User: How can a binder satisfy the backbone hydrogen-bonding groups of exposed strands while also covering the greasy and charged side chains of a neighbouring helix? That is the problem at this site on a DUF4189 domain-containing protein from Gammaproteobacteria.

Target: MQCLPDDPQYNQSAPPRPTGEWIKTWGAIAGSNATGESGAVVGKFSESEAREAALRLCAEGAAKDCKVNLVYRNQCAAVVSSKTDSFFQGAESEEIALDLAMTNCEKLGSPCSVIYSACTDPVFRKY

Starting 84-residue minibinder: NKVKRLLRKLKKLMKKKSRKEVMSIFRKMLKKLSQKEKEEFWEEFNEFMREFGVTIGMHSPKQIDVLFEIGLEILLEKIEKKKQ

Modelled complex:
């Protein structure tokens, strides 16, 4: 028994359907001025989720006065601090956020250092 | 809404006046606001900055005037680059 010739109509007639989508995510940074404790998160699916998660991390210790210092979405953030002040900068890239935060911190005349930087990268969510 | 009207006024000034004039007028606008009004205006102002791909967080309410000036300098720089 011999195979029939290949049917030219039996092929991929359409491109594959998308199997998921990229979801922009939220980040937040919380801190305590009284204790210096902090919490930072990325990869959250809403502003409120990011805020709540950062506050929970900040409050894990003794802090009673945790507050959200920055919330950001689909971008990067940096924290630069002097002895007396912290600067929280969100921007399109980590490099831009760091440069802006450092430049502005140093304008106040005190030595500054980088404390934190991160990005809220999109995550792929399958259907 | 008072703070949205202030932001619209600022946007018009940024298109018509020099950097120095905008900064001077903005400082006068801020001096007329209470701390609570500044904090409300900050939320609108920071949201406007996000249209240019930046945001600024607040360490302490005491910083708010410094943060406004930093934010306006960033906005003026970005608007100048868009015109070029």
């Amino acid at each position: 028994m011999q195979c029939l010739p290949d049917d030219p109509q039996y092929n991929q007639s359409a491109p594959p359907r998308p199997t998921g989508e990229w979801i922009k995510t939220w980040g937040a940074i919380a801190g305590s001025n009284a204790t210096g404790e902090s919490g930072a998160v990325v990869g959250k699916f809403s502003e409120s989720e990011a805020r709540e998660a950062a506050l929970r991390l900040c409050a894990e210790g003794a802090a009673k006065d945790c507050k959200v210092n920055l919330v950001y979405r689909n971008q990067c953030a940096a924290v630069v601090s002097s002895k007396t002040d912290s600067f929280f900068q969100g921007a399109e890239s980590e490099e831009i956020a760091l440069d802006l935060a450092m430049t502005n911190c140093e304008k106040l005349g005190s030595p500054c250092s980088v404390i934190y930087s991160a990005c809220t990268d999109p995550v792929f969510r399958k259907y | 809404n008072k703070v949205k009207r202030l932001l619209r006024k600022l946007k018009k000034l940024m298109k018509k006046k020099s950097r120095k004039e905008v900064m001077s007028i903005f400082r006068k606008m801020l001096k007329k606001l209470s701390q609570k009004e500044k904090e409300e205006f900050w939320e609108e102002f920071n949201e406007f900055m996000r249209e240019f791909g930046v945001t600024i967080g607040m360490h302490s309410p005491k910083q708010i005037d410094v943060l406004f000036e930093i934010g306006l300098e960033i906005l003026l720089e970005k608007i100048e680059k868009k015109k070029q």

Model: The starting binder runs a loop along target Asn69, Phe88 and Gly90, and rests its fourth helix against target Phe87, Leu100 and Asn104. All structures and outcomes here are computed and would need testing at the bench.

User: What does R50W do in the first trial?

Model: By the model, the design is more likely to bind, and it becomes the current lead. Arg50, in the binder's third helix, hydrogen-bonds to the backbone of target Val71. Tryptophan instead lies against target Tyr72 and Arg73, suggesting that a broad aromatic face suits this patch better.

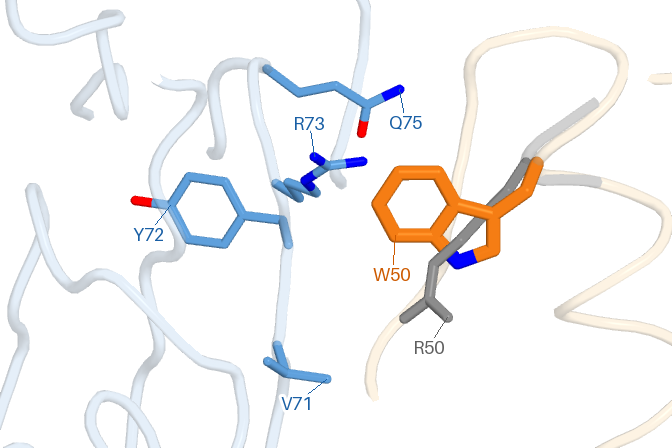
R50W near target Val71, Tyr72 and Arg73, with the old side chain gray, the new one orange and target residues blue. Dashes in these pictures mark polar contacts in a single prediction; the text counts only contacts that most of the models share.

User: What about G57L in the loop?

Model: Predicted binding becomes far less likely, so glycine stays. Binder Gly57 pairs backbone to backbone with target Phe88. Leucine touches Phe88 but pairs with target Ser86, and the binder shifts. There is probably no room for its side chain in the original alignment.

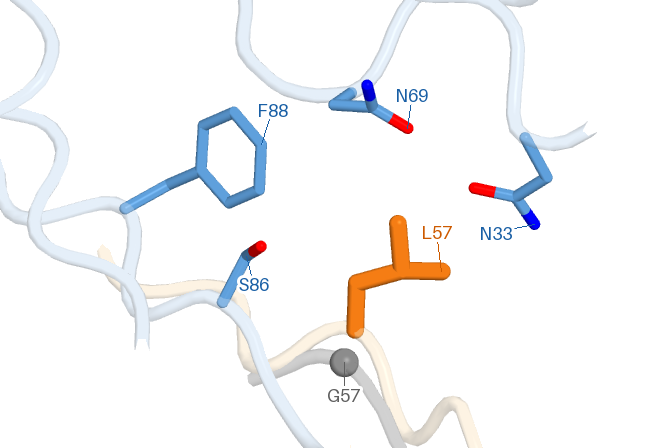
G57L near target Ser86 and Phe88, with the old binder overlaid on the new pose.

User: And H59K/S60L/I70L?

Model: This variant is less likely to bind in the model and is dropped. The binder sits differently: residue 59 loses target Asn33, Lys67 and Ser86, and both new loop residues meet target Thr84. Binder Leu70 keeps target Phe87 but trades Asn104 for Lys107 and Leu108. No single substitution can be blamed.

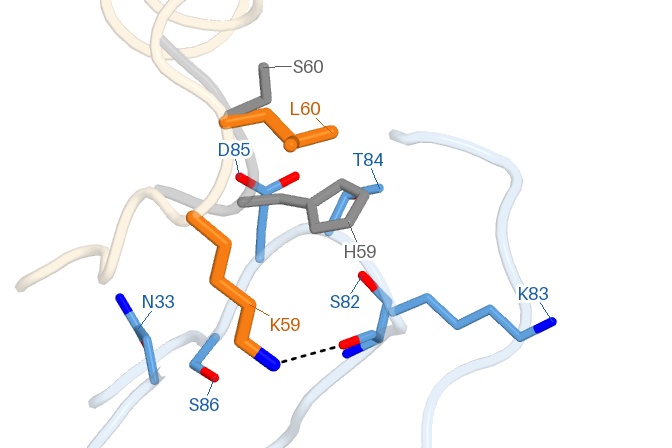
H59K/S60L near target Asn33, Thr84 and Asp85, with the old binder overlaid on the new pose.

User: How does H59Q fare alone?

Model: The model rates it more likely to bind, and it joins the current lead. Glutamine keeps the hydrogen bonds from its backbone to target Asn33 and Lys67, and the bond to the Ser86 backbone. Histidine's side-chain bond to Asn33 and contact with target Phe88 disappear, so the contacts do not readily explain the gain.

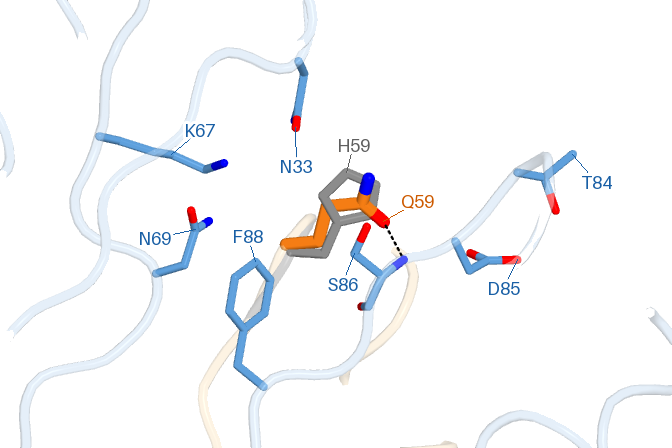
H59Q among target Asn33, Lys67, Asp85 and Ser86.

User: What happens next door with M58F?

Model: The design is far less likely to bind, by the model, so methionine remains. Both residues hydrogen-bond to target Asn69 through their backbone. A rigid ring may be harder to accommodate, but the contacts show no cause.

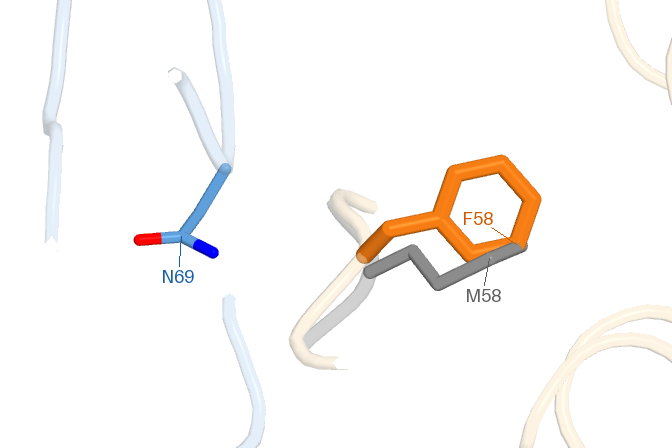
M58F beside target Asn69.

User: And I70N, in the fourth helix?

Model: The predicted chance of binding is about the same, and isoleucine is kept. Asparagine gives up target Phe87, stays against Asn104 and hydrogen-bonds to Lys107. The polar gain may offset the nonpolar loss.

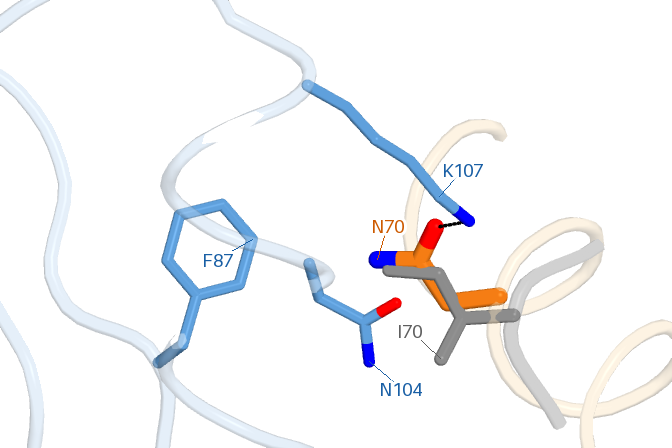
I70N with target Phe87, Asn104 and Lys107.

User: What does V54S do?

Model: It makes binding less likely in the model and is not adopted. Valine in the binder's loop rests on target Ala91, whereas serine hydrogen-bonds to Gln89 and the Gly90 backbone. Binder Gly53 also loses its bond to target Gln75. Nonpolar cover may be worth more here than the new hydrogen bonds.

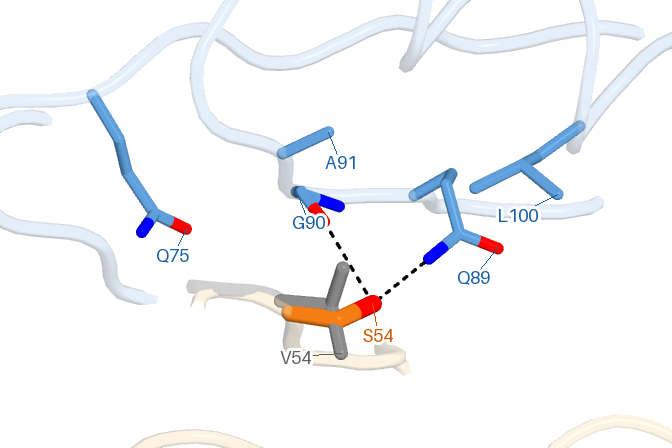
V54S near target Gln89, Gly90 and Ala91.

User: And the combination V54S/M58Q/Q59V?

Model: Binding is predicted to be far less likely, leaving the current lead unchanged. These loop positions normally meet target Ala91, Asn69 and Ser86, but the variant cannot be placed reliably, so its contacts are unknown.

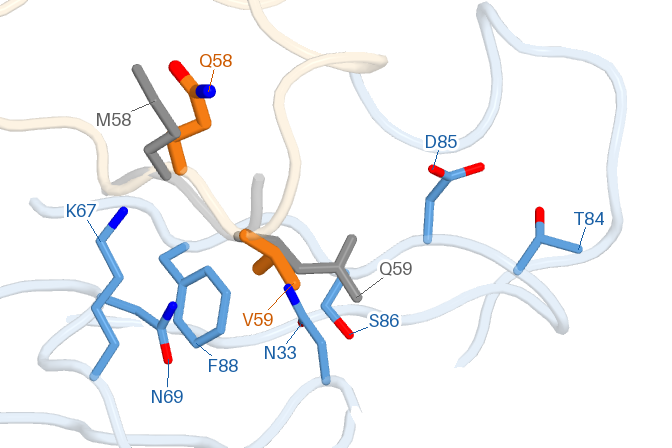
M58Q/Q59V near target Asn33, Asn69 and Ser86.

User: What about E73V?

Model: The model finds it about as likely to bind, and glutamate stays. In the current lead, this fourth-helix residue only grazes target Lys107, and valine makes no lasting contact, so there seems little to lose.

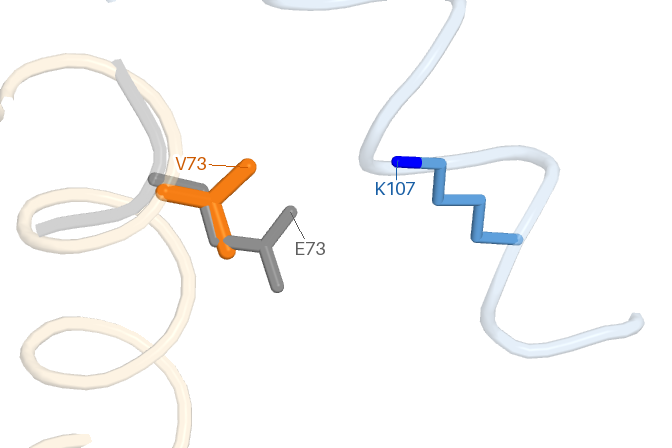
E73V near target Lys107.

User: How does the V54L/T55S/I74T trial go?

Model: This design is more likely to bind, by the model, and all three substitutions are carried forward. Binder Leu54 brushes target Ala91, Leu100 and nearby residues. Ser55 loses threonine's packing against target Leu70 and Gly90, but keeps its backbone bonds and adds a hydrogen bond to target Gln75. Thr74, with both a methyl and a hydroxyl, retains target Leu100 while bonding to Asn104.

Elsewhere, binder Trp50, Ile56 and Val66 gain contact with target Trp26, Phe87 and Leu108, respectively, while binder Gln63 loses its bond to target Ser86. The credit cannot be divided among the substitutions.

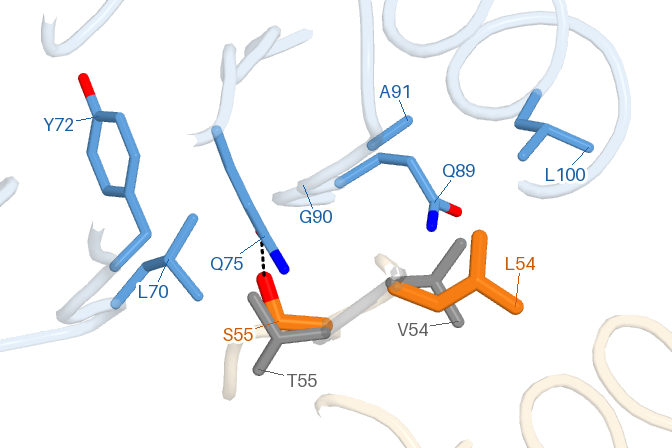
V54L/T55S near target Leu70, Gln75, Gly90 and Ala91.

User: What follows from L67V?

Model: The modelled likelihood of binding falls, so leucine is retained. From the binder's fourth helix, Leu67 reaches target Phe87, which valine appears too short to do. Binder Val66 also loses target Leu108, and binder Glu73 loses the salt bridge it now makes with target Lys107.

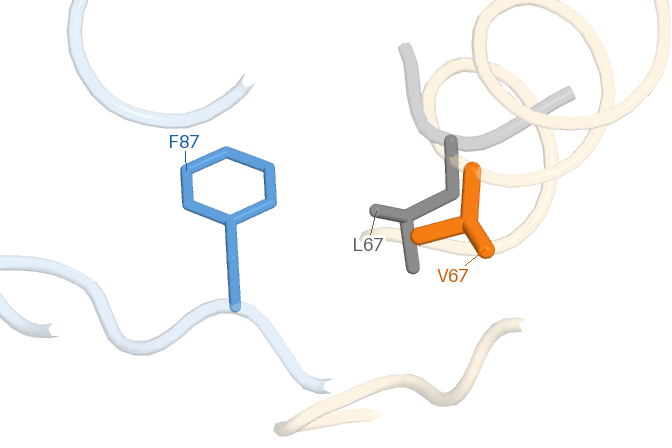
L67V beside target Phe87.

User: And S55H/G57I/L67W?

Model: The model judges it far less likely to bind, and it is set aside. Larger side chains replace the binder residues that meet target Gln75, Phe88 and Phe87. Crowding is plausible, but there is no dependable structure to confirm it.

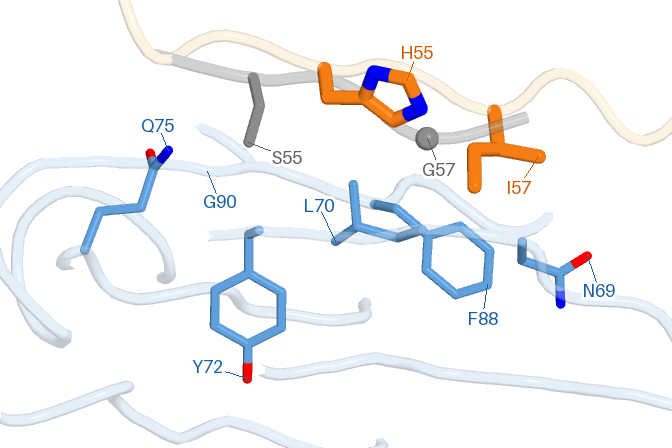
S55H/G57I near target Gln75, Phe88 and Gly90.

User: What if Q59H restores the histidine?

Model: Binding becomes less likely by the prediction, so glutamine stays. Histidine contacts target Asn33 and Lys67 but lacks glutamine's hold on Asp85 and Ser86, although binder Gln63 gains a bond to Asp85. Glutamine is thus preferred in both backgrounds, perhaps because it fits more flexibly than a ring.

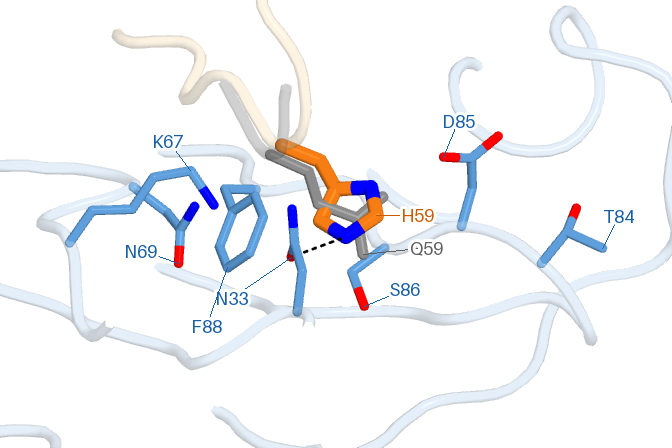
Q59H among target Asn33, Lys67, Asp85 and Ser86.

User: What about L7M, in the first helix?

Model: It leaves the design about as likely to bind in the model and is not taken up. Neither side chain has a lasting contact with the target.

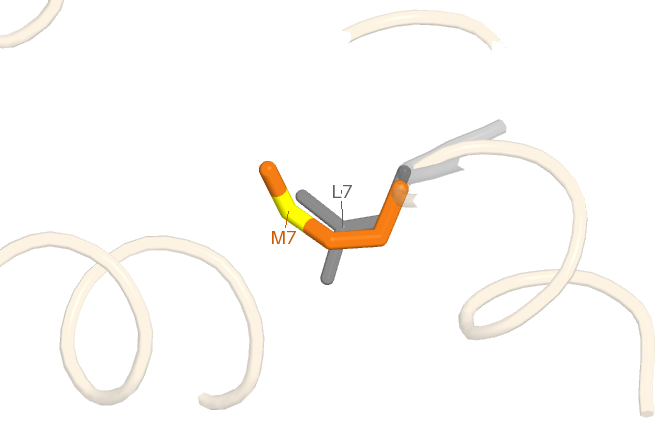
L7M, with no target residue close enough to draw.

User: What comes of G53L/G57L/V66W?

Model: The model makes this variant far less likely to bind, so the current lead stands. In that lead, the two loop glycines pair backbone to backbone with target Glu92 and Phe88, and binder Val66 rests on target Leu108. The larger side chains may disrupt that fit, but the variant's position is too uncertain to tell.

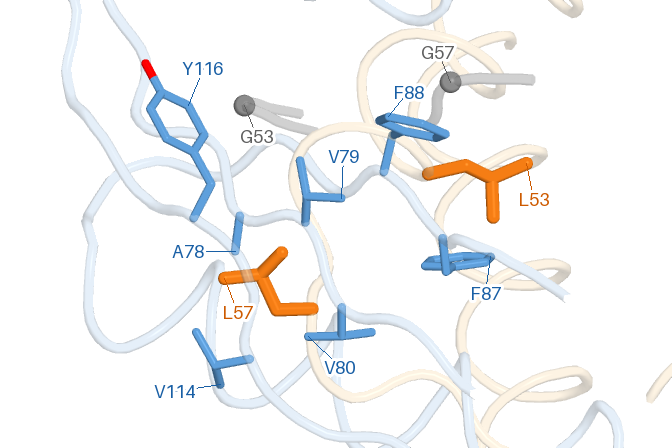
G53L/G57L near target Val80, Phe87, Phe88 and Tyr116, with the variant overlaid on the earlier design's pose.

User: And F52Y?

Model: The computed chance of binding hardly moves, and phenylalanine remains. Either ring in the binder's third helix only skims target Glu92, and the added hydroxyl finds no steady target partner.

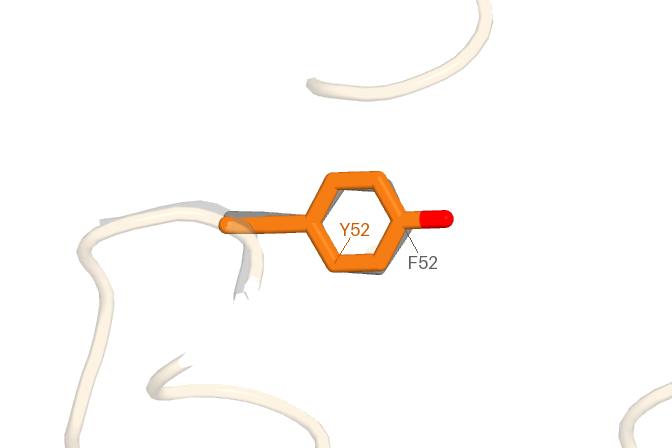
F52Y, with no target residue close enough to draw.

User: What does K82R change?

Model: Binding is about equally likely, by the model, so lysine is kept. Lys82, late in the binder's fourth helix, has no steady target partner, while arginine forms a salt bridge with target Glu92. Competition from water may leave that pairing worth little.

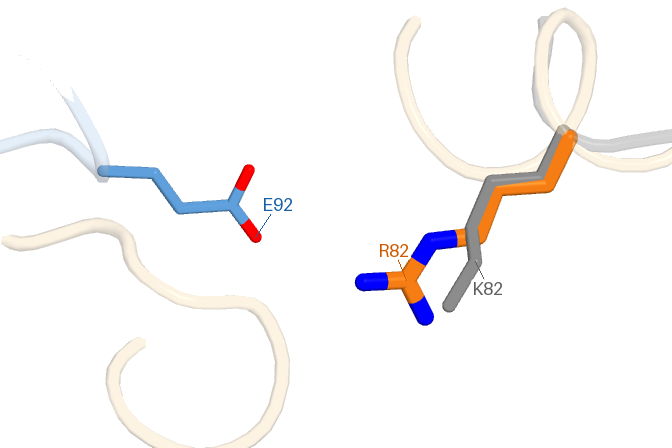
K82R with target Glu92.

User: How about L54H/Q59E/K78S?

Model: The variant is predicted to be far less likely to bind and is discarded. Binder His54 makes only glancing contacts, as leucine does. Glu59 brings a negative charge close to target Asp85, and Ser78 loses lysine's salt bridge with target Glu92. Both charge changes could hurt, but neither is tested alone.

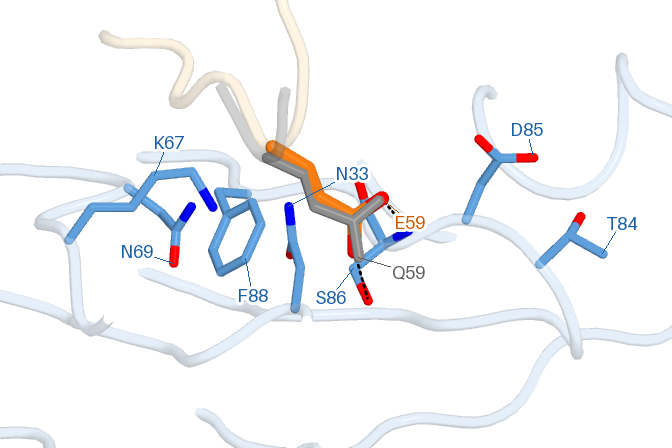
Q59E near target Lys67, Asp85 and Ser86.

User: And S55W?

Model: By the model, binding is far less likely, and serine stays. Tryptophan keeps the loop's backbone bonds to target Gln89 and Gly90 and lies against Leu70, Val71 and Tyr72, but loses the hydrogen bond to Gln75. The added surface apparently cannot make up for losing a small polar residue here.

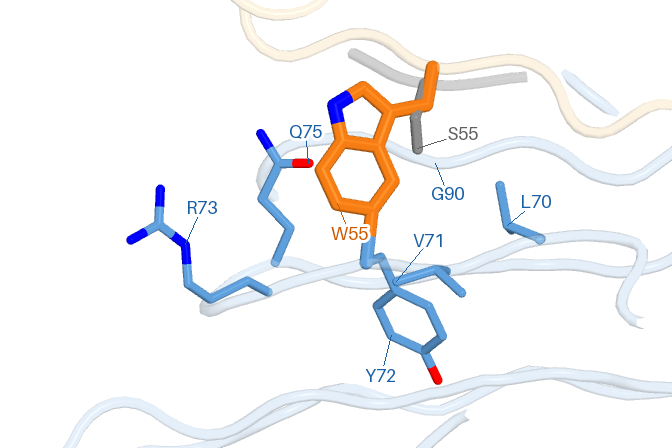
S55W near target Leu70, Val71, Tyr72 and Gln75.

User: Which design comes out best overall?

Model: The one carrying R50W/V54L/T55S/H59Q/I74T. The model finds it far more likely to bind than the starting design and is confident of its interface.

Its sequence: NKVKRLLRKLKKLMKKKSRKEVMSIFRKMLKKLSQKEKEEFWEEFNEFMWEFGLSIGMQSPKQIDVLFEIGLETLLEKIEKKKQ

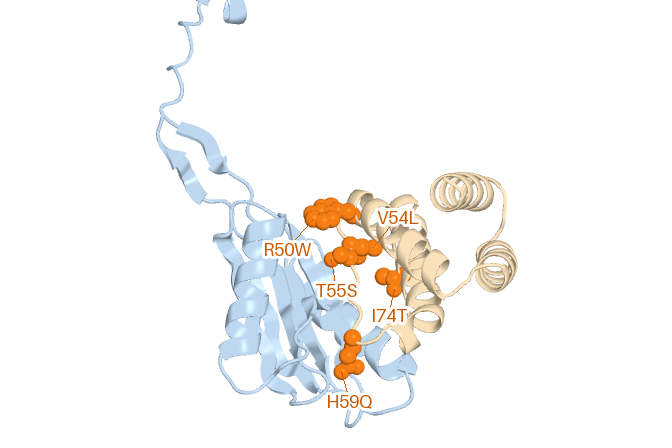
The whole final complex, with the target pale blue, the binder pale orange and side chains that differ from the start as orange spheres.

User: What does this target want from a binder?

Model: The predictions favor a loop whose backbone pairs with target Asn69, Phe88, Gly90 and Glu92. In that binder loop they prefer glycine at 57, methionine over phenylalanine at 58 and glutamine at 59, and they are consistent with a nonpolar residue at 54 and a small hydroxyl-bearing one at 55. Just before the loop, they favor tryptophan at 50, covering target Trp26, Tyr72 and Arg73.

In the binder's fourth helix, they favor leucine at 67, long enough to reach target Phe87. Binder Val66, Thr74 and Lys78 add contacts whose separate worth is untested, while positions 70 and 73 tolerate the substitutions tried alone.

The predictions argue against bulk at binder positions 55 and 57 and, more tentatively, against negative charge beside target Asp85. They do not reliably reward an extra hydrogen bond or salt bridge, so preserving the loop's fit comes first.